# Side-chain changes in an antibody Fv against an Anaerococcus cold-shock protein

The site on this cold-shock DNA-binding domain protein from Anaerococcus posed a mixed chemical problem. Its strands displayed exposed phenylalanines among lysines, acidic residues and a histidine, so a binder had to cover hydrophobic rings while accommodating charges of both signs.

Target: MKMEGKVKFFDNKKGFGFIESESGDYFFHYSEIISDKVYKTIENGARVEFDVKDFGRGDTAFNVKKRS

Starting Fv: VH: EVQLVESGGGLVKPGGSLRLSCAASGFSVSSSGMHWVRQTPEKRLEWVATISPSSGNTYFPDSVKGRFTISRDNAKNSLYLQMNSLRAEDTAVYYCARDMNSYDYVDSYTMHVWGQGTTVTVSS VL: DIVMTQTPLSLSVTPGQPASISCKSSQRLGDDSEQTNLNWYLQKPGQSPQLLIYYVQYPRSGVPDRFSGSGSGTDFTLKISRVEAEDVGVYYCMQGEETPLTFGGGTKVEIK

Structure prediction before any mutation:
């Protein structure tokens, strides 16, 4: 299920963050960030699209991609 | 739609045992860190146990270490707290809680969703 | 163990007036990271605790904007800009940085 939201924060040391969306807040791990860089990171406030499981009932975001 | 429902509380004598259950719905118990937290009669909140998402590593404070065990049954989508060698100071309302963290290597914890609680009274 | 100390123990607030709750940790939180895992919970009468604010300042979805959190190091604050009847209950801070996870002793908020 494809969703849109905004990064609340991403902690570069701990490697995780949260996305705010209309459906609530979603946890994401750095490994889910879609990026060509070795160090996967994303800035606070970035607008993103992402996948969720279980028709949005899960709390975890996957395949997090910054929107252009 | 995410729900946690605790059961299994009751009255037990010191030295006895009790097993608490937490039935989860709306998510898989293995997809998130899960906790037990108790609230004493004085209304203090005390963390009691954690089980990590996929790996199932367990953590306890010294006050219950060696007496309490946390486990889950993925087929029943349920979390358990086995309490042995119970003492009067274990008297509390016991809550299960879902953590916001869904990855094993993240050791930063925030109890997001809480159940309604089940009461354990340890008394002679 | 990290000890979390809340003040005051109780507040009696006129409706519409602000409230402020302090939480102090016995040691600095978050030394190795950009974000500090300090959380606030509200337990309304007869209910289980519910998450209000996580990581010092981020409200859970659906939490009214009259709630705000701030602080760093050892000193953290929850503010309610205008207290409403539905805000009555006991507020707890909790550090999630290291086990054992520890809660403050609670601050009871009442309407006078």

All structures and binding effects described here were computed, and none was measured. Numbering is sequential along each chain. Binder residues carry the prefix VH or VL, and unprefixed residues belong to the target. Each trial was made from, and compared with, the best design so far, called the baseline.

1. VL Q35N/R60Y was predicted to strengthen binding and became the baseline. In CDR-L1, the shorter amide still lay against F9 and D11, and added a backbone hydrogen bond with K14 to the one with D11. In CDR-L2, tyrosine packed against D25, which arginine had only grazed. CDR-H3 also gained contacts with D25 and F27. A closer fit probably helped, although neither change was tested alone.

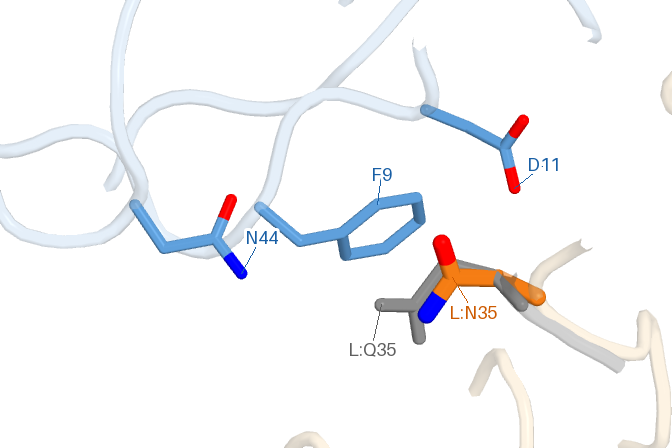
VL Q35N near F9, D11 and N44, with the old side chain in gray, the new one in orange and target residues in blue. Only one of the repeated predictions is pictured each time, with dashes for its possible hydrogen bonds; a bond that most other predictions lack is treated as absent in the text.

2. VL N37F/Y55W weakened predicted binding greatly. VL Y55 in CDR-L2 had rested against F9, F16 and F18, while VL N37 in CDR-L1 had just reached K14. The variant could not be placed reliably on the target, so its contacts were unknown. Two larger side chains may have crowded the phenylalanine patch.

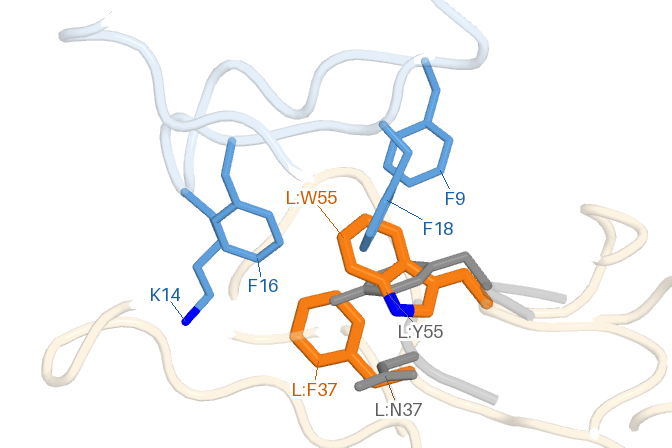
VL N37F/Y55W with F9, K14, F16 and F18.

3. With VL Y54L/Y58Q, binding was predicted to be much weaker. The framework residue VL Y54 had contacted F18 and hydrogen-bonded to D25, and VL Y58 in CDR-L2 had covered K8 and F9. No dependable model of the complex emerged. Tyrosine offers both a flat ring and a hydroxyl, a combination that plausibly suited this border between aromatic and charged residues.

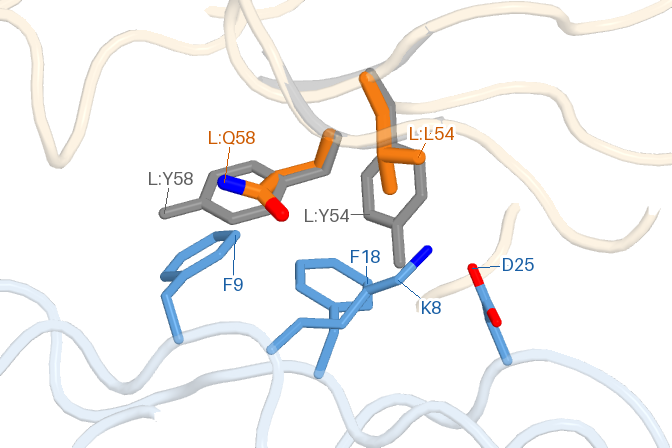
VL Y54L/Y58Q, laid onto the earlier design's pose, with K8, F9, F18 and D25.

4. VH R98N with VL S61W left predicted binding about the same. The CDR-H3 arginine had formed a salt bridge with D59, whereas asparagine made no lasting contact. In CDR-L2, serine had touched only G24, but tryptophan also reached E22, S23 and R57, with hydrogen bonds to E22 and D25. A gain may have offset a loss, and neither change was kept.

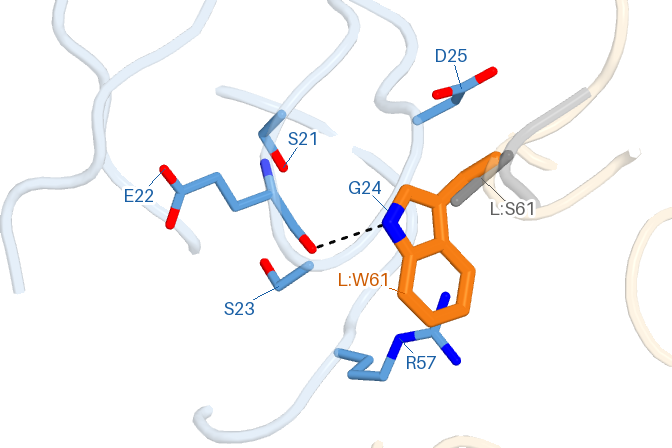
VL S61W with E22, S23, G24, D25 and R57.

5. VH Y103T with VL N35Q/E97Q made little difference to predicted binding. In CDR-H3, threonine kept the contact with F27 but gave up H29, T60 and a hydrogen bond to E32. VL Q35 lacked the backbone bond to K14, and neutralizing VL E97 in CDR-L3 removed its salt bridge to that lysine. VL E34 paired with K14 instead and VL Y54 bonded to K8, which may have compensated.

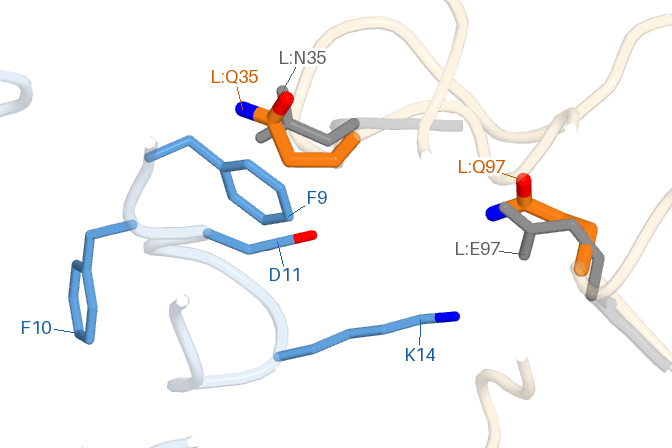
VL N35Q/E97Q with F9, F10, D11 and K14.

6. VL D31F/N37V, both in CDR-L1, was predicted to weaken binding sharply. VL D31 had formed a salt bridge with K13, and VL N37 had sat at the edge of K14. The variant had no trustworthy binding orientation. Hydrophobic side chains were probably poor neighbors for these lysines, but the two effects could not be separated.

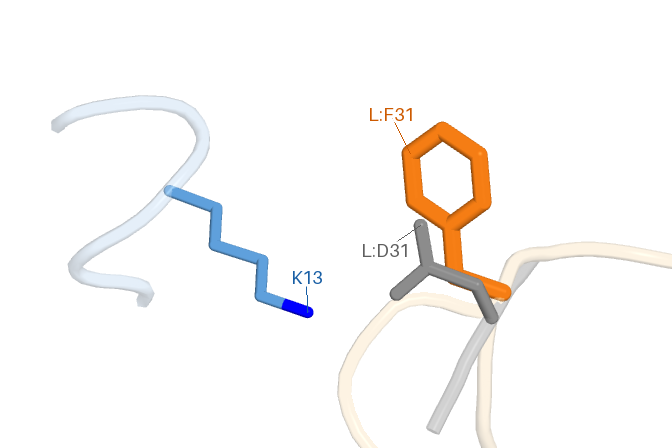
VL D31F beside K13.

7. After VL E34D/N35Y, predicted binding was essentially unchanged. Shortening the CDR-L1 acid cost its packing against K13 and K14 and its salt bridge with K13. The tyrosine stayed against F9 and D11, exchanging two backbone hydrogen bonds for a bond to N44. This stretch of the loop appeared to accept more than one arrangement.

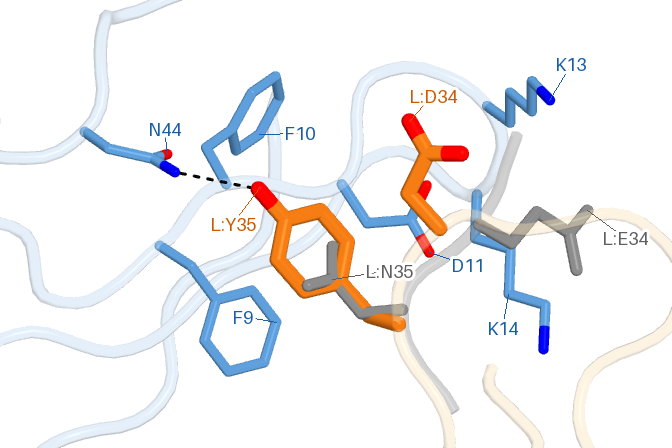
VL E34D/N35Y with F9, D11, K13, K14 and N44.

8. VH N101D with VL Y58D produced a large drop in predicted binding. VH N101 in CDR-H3 had leaned on F27, and VL Y58 on K8 and F9. The new complex was too uncertain to assign contacts. Both changes put a short carboxylate where a phenylalanine had been the partner, and shedding water there would probably be costly.

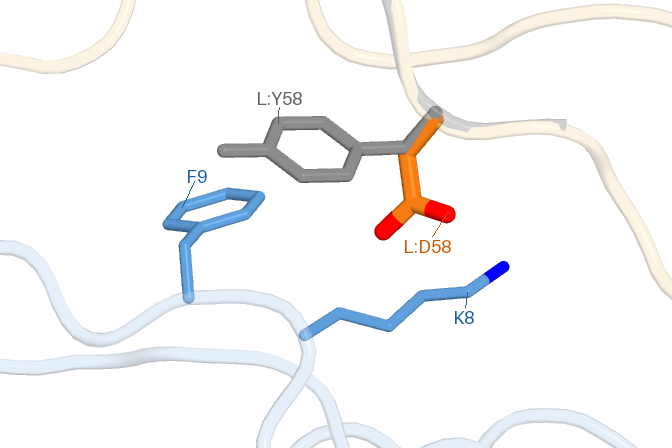
VL Y58D, laid onto the earlier design's pose, with K8 and F9.

9. VH S108D/T110L with VL P59E strengthened predicted binding, and all three changes were carried forward. In CDR-H3, aspartate kept serine's contact with F16 and formed a salt bridge with K14, while VL E97 lost its own. Leucine reached F18, where threonine had made no stable contact. VL E59 in CDR-L2 preserved proline's backbone bond to K8. Hydrophobic cover for F18 and the new charge pair were both plausible contributors.

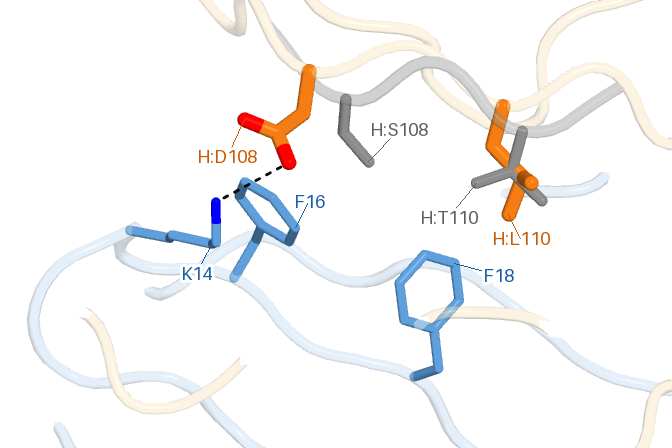
VH S108D/T110L with K14, F16 and F18.

10. VH D108S with VL N35Q, a return to two starting residues, was predicted to weaken binding. Serine lost the salt bridge with K14 and only brushed F16 and F27, although VL E97 regained its bridge. Glutamine retained asparagine's contacts and added a backbone bond to K14. The contacts therefore suggested a looser CDR-H3, which also lost the packing of VH Y105 against H29.

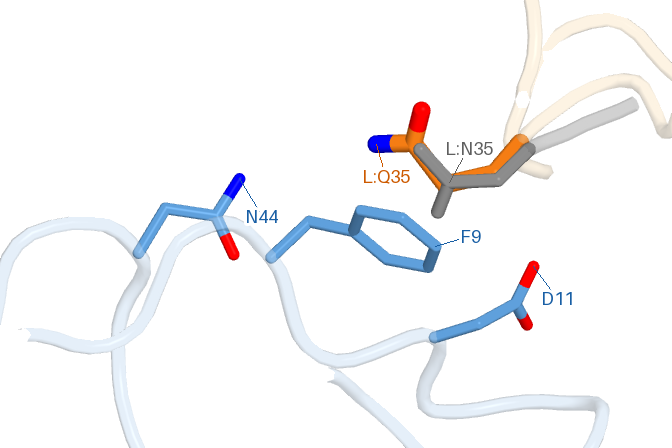
VL N35Q with F9, D11 and N44.

11. VH G26D/Y103W neither strengthened nor weakened predicted binding appreciably. In CDR-H1, aspartate formed a salt bridge with R57, which glycine had scarcely reached. Tryptophan kept tyrosine's contacts with F27 and H29, packed against E32 and hydrogen-bonded to H29. Losses at VH M100 and VH Y105 may have cancelled these additions, and the baseline stood.

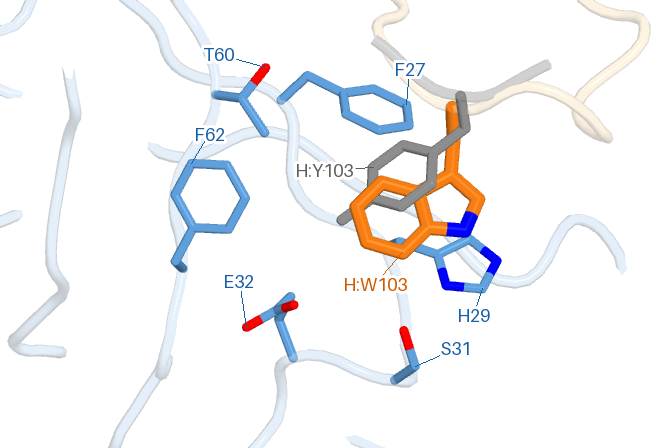
VH Y103W with F27, H29, E32 and neighboring target residues.

12. For VH S102R/D108W, both in CDR-H3, the prediction was weaker binding. Arginine kept serine's hydrogen bond to T60 and added contacts with F27 and G58 and a salt bridge with D59. Tryptophan spread over F16, F18 and F27 but gave up the bridge to K14. VH R98 and VH M100 lost packing, suggesting that the bulkier residues disturbed the rest of the loop.

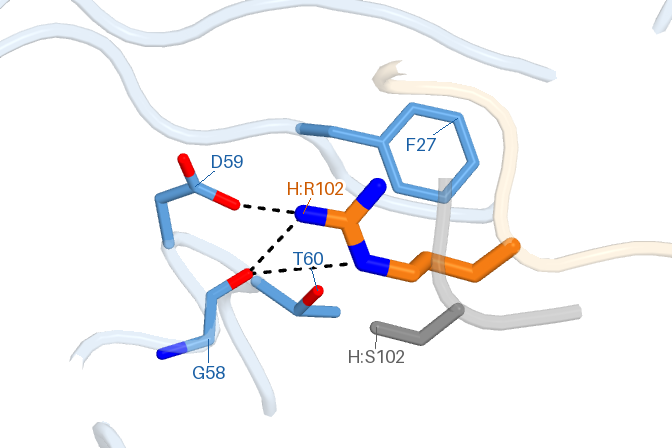
VH S102R with F27, G58, D59 and T60.

13. VH D108L with VL Y58E was predicted to weaken binding. Leucine traded the K14 salt bridge for wider contact across F16, F18 and F27. Glutamate remained against K8 and F9 and gained a salt bridge with K8. These seemingly favorable contacts did not explain the result. Losing either the ring over F9 or the polar group near K14 could have been responsible.

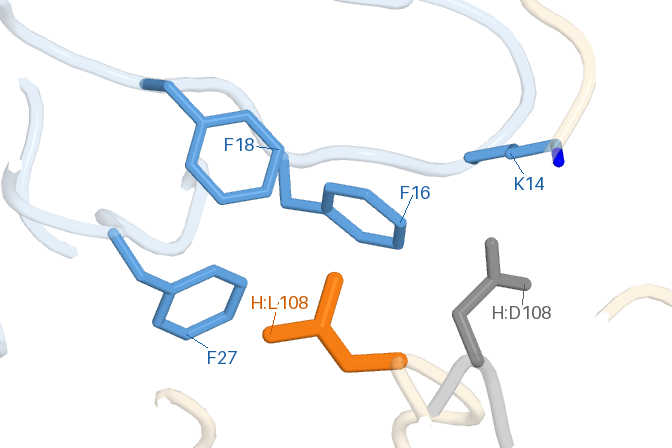
VH D108L with K14, F16, F18 and F27.

14. VH Y105D/D108N was predicted to strengthen binding, and the pair entered the baseline. Tyrosine in CDR-H3 had only packed against H29, whereas aspartate also hydrogen-bonded to it, and VH V106 joined the contact. Asparagine gave up the K14 salt bridge but touched F27 as well as F16. A carboxylate may have suited the histidine, and a neutral amide the aromatic surface, though their shares were unresolved.

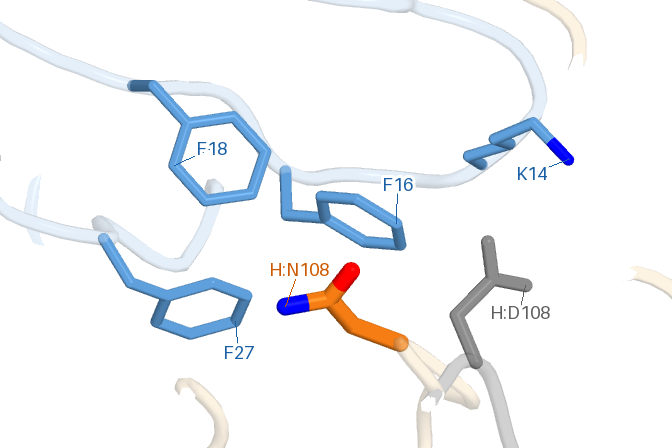
VH D108N with K14, F16, F18 and F27.

15. VH N108S/L110A with VL D31G weakened predicted binding severely. Serine held F16 but not F27, alanine no longer reached F18, and glycine lost the salt bridge with K13. VL S33 and VL E34 also lost contacts with K13. Trimming side chains at the aromatic center and the charged rim together probably accounted for the size of the drop.

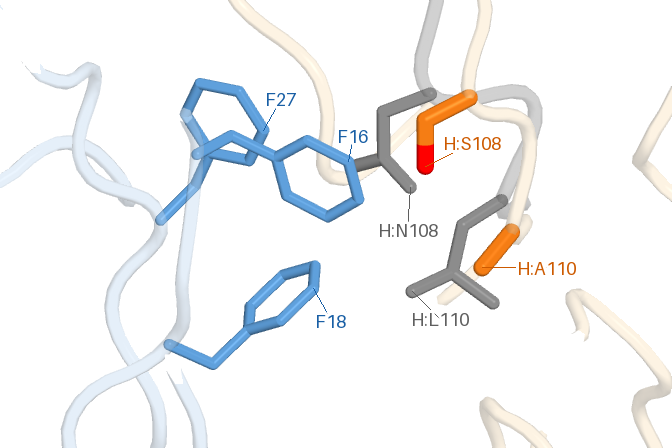
VH N108S/L110A with F16, F18 and F27.

16. VH N108S/H112N with VL N35Q gave about the same predicted binding as the baseline. Serine again lost F27. At the end of CDR-H3, asparagine kept histidine's hydrogen bond to D59 without its packing, and VL Q35 reproduced the previous contacts. New contacts from VH S28 and VH S31 to G56 may have compensated. The serine was tolerable here, which pointed toward the other two changes in trial 15.

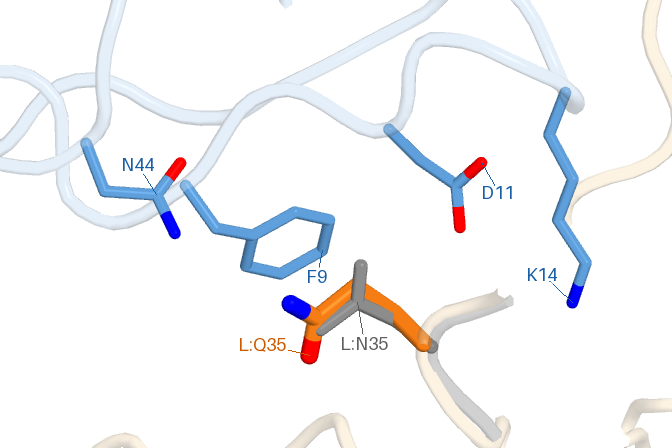
VL N35Q with F9, D11, K14 and N44.

17. With VH R98K/L110I, predicted binding weakened. Lysine preserved the salt bridge with D59 but lost arginine's packing there and its hydrogen bond to the R57 backbone. Isoleucine still touched F18, yet other CDR-H3 residues lost contacts with Y26, F27 and H29. Charge and hydrophobicity were conserved, so side-chain shape probably mattered at one or both positions.

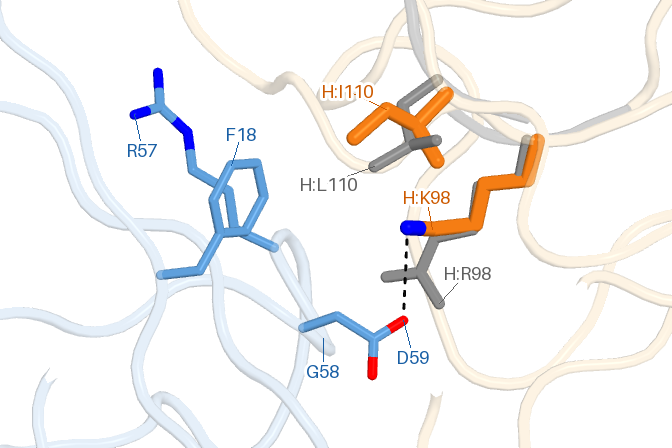
VH R98K/L110I with F18, R57, G58 and D59.

18. VH N108S/L110V with VL Y60R was predicted to weaken binding. Serine kept only F16, valine fell short of F18, and arginine hardly reached D25, against which tyrosine had packed. Because serine had been tolerated in trial 16, the lost leucine or tyrosine was the likelier cause.

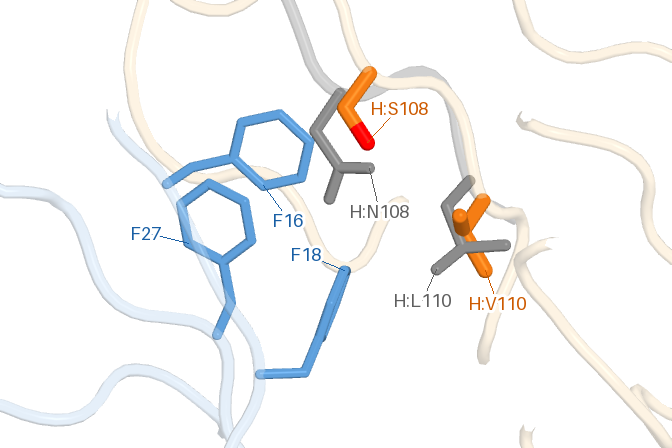
VH N108S/L110V with F16, F18 and F27.

The best design overall came from trial 14 and carried VH Y105D/S108N/T110L and VL Q35N/P59E/R60Y. It was predicted to bind far more strongly than the starting Fv, and its interface was modelled with confidence.

Final Fv: VH: EVQLVESGGGLVKPGGSLRLSCAASGFSVSSSGMHWVRQTPEKRLEWVATISPSSGNTYFPDSVKGRFTISRDNAKNSLYLQMNSLRAEDTAVYYCARDMNSYDDVDNYLMHVWGQGTTVTVSS VL: DIVMTQTPLSLSVTPGQPASISCKSSQRLGDDSENTNLNWYLQKPGQSPQLLIYYVQYEYSGVPDRFSGSGSGTDFTLKISRVEAEDVGVYYCMQGEETPLTFGGGTKVEIK

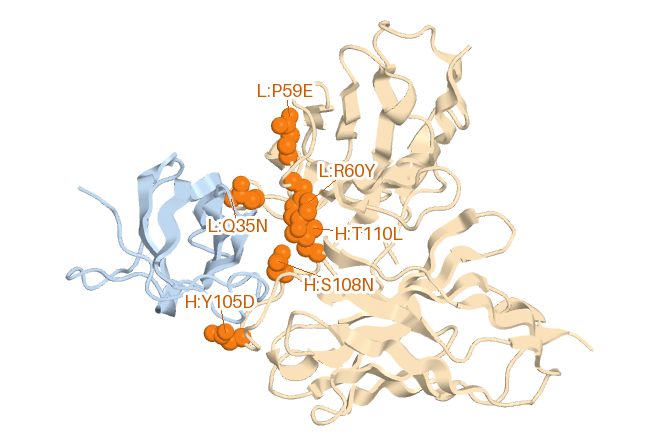
The whole final complex, with the target in pale blue, the binder in pale orange and side chains that differ from the start as orange spheres.

The predictions favored a binder that covered the four phenylalanines with rings and well-fitted aliphatic groups, although every preference was inferred from combined changes. VL Y54, VL Y55 and VL Y58 lay across F9, F16 and F18. VH M100, VH N101, VH Y103 and VH V106 extended the cover to F27. At VH position 110, designs with leucine against F18 fared better than those with threonine, alanine, valine or isoleucine. VH position 108 did best with a compact polar residue, asparagine in the final design.

Around that center, the predictions favored complementary partners: VL D31 for K13, a nearby acid for K14, VH D105 for H29, VL Y60 against D25, and VH R98 with a hydrogen-bonding residue at VH position 112 for D59. VL positions 34 and 35 and VH position 103 appeared more permissive. The predictions argued against replacing the three central VL tyrosines, placing hydrophobic residues at VL positions 31 and 37 or VH position 108, and shortening VH L110. Additional contacts or salt bridges were not in themselves enough to strengthen predicted binding.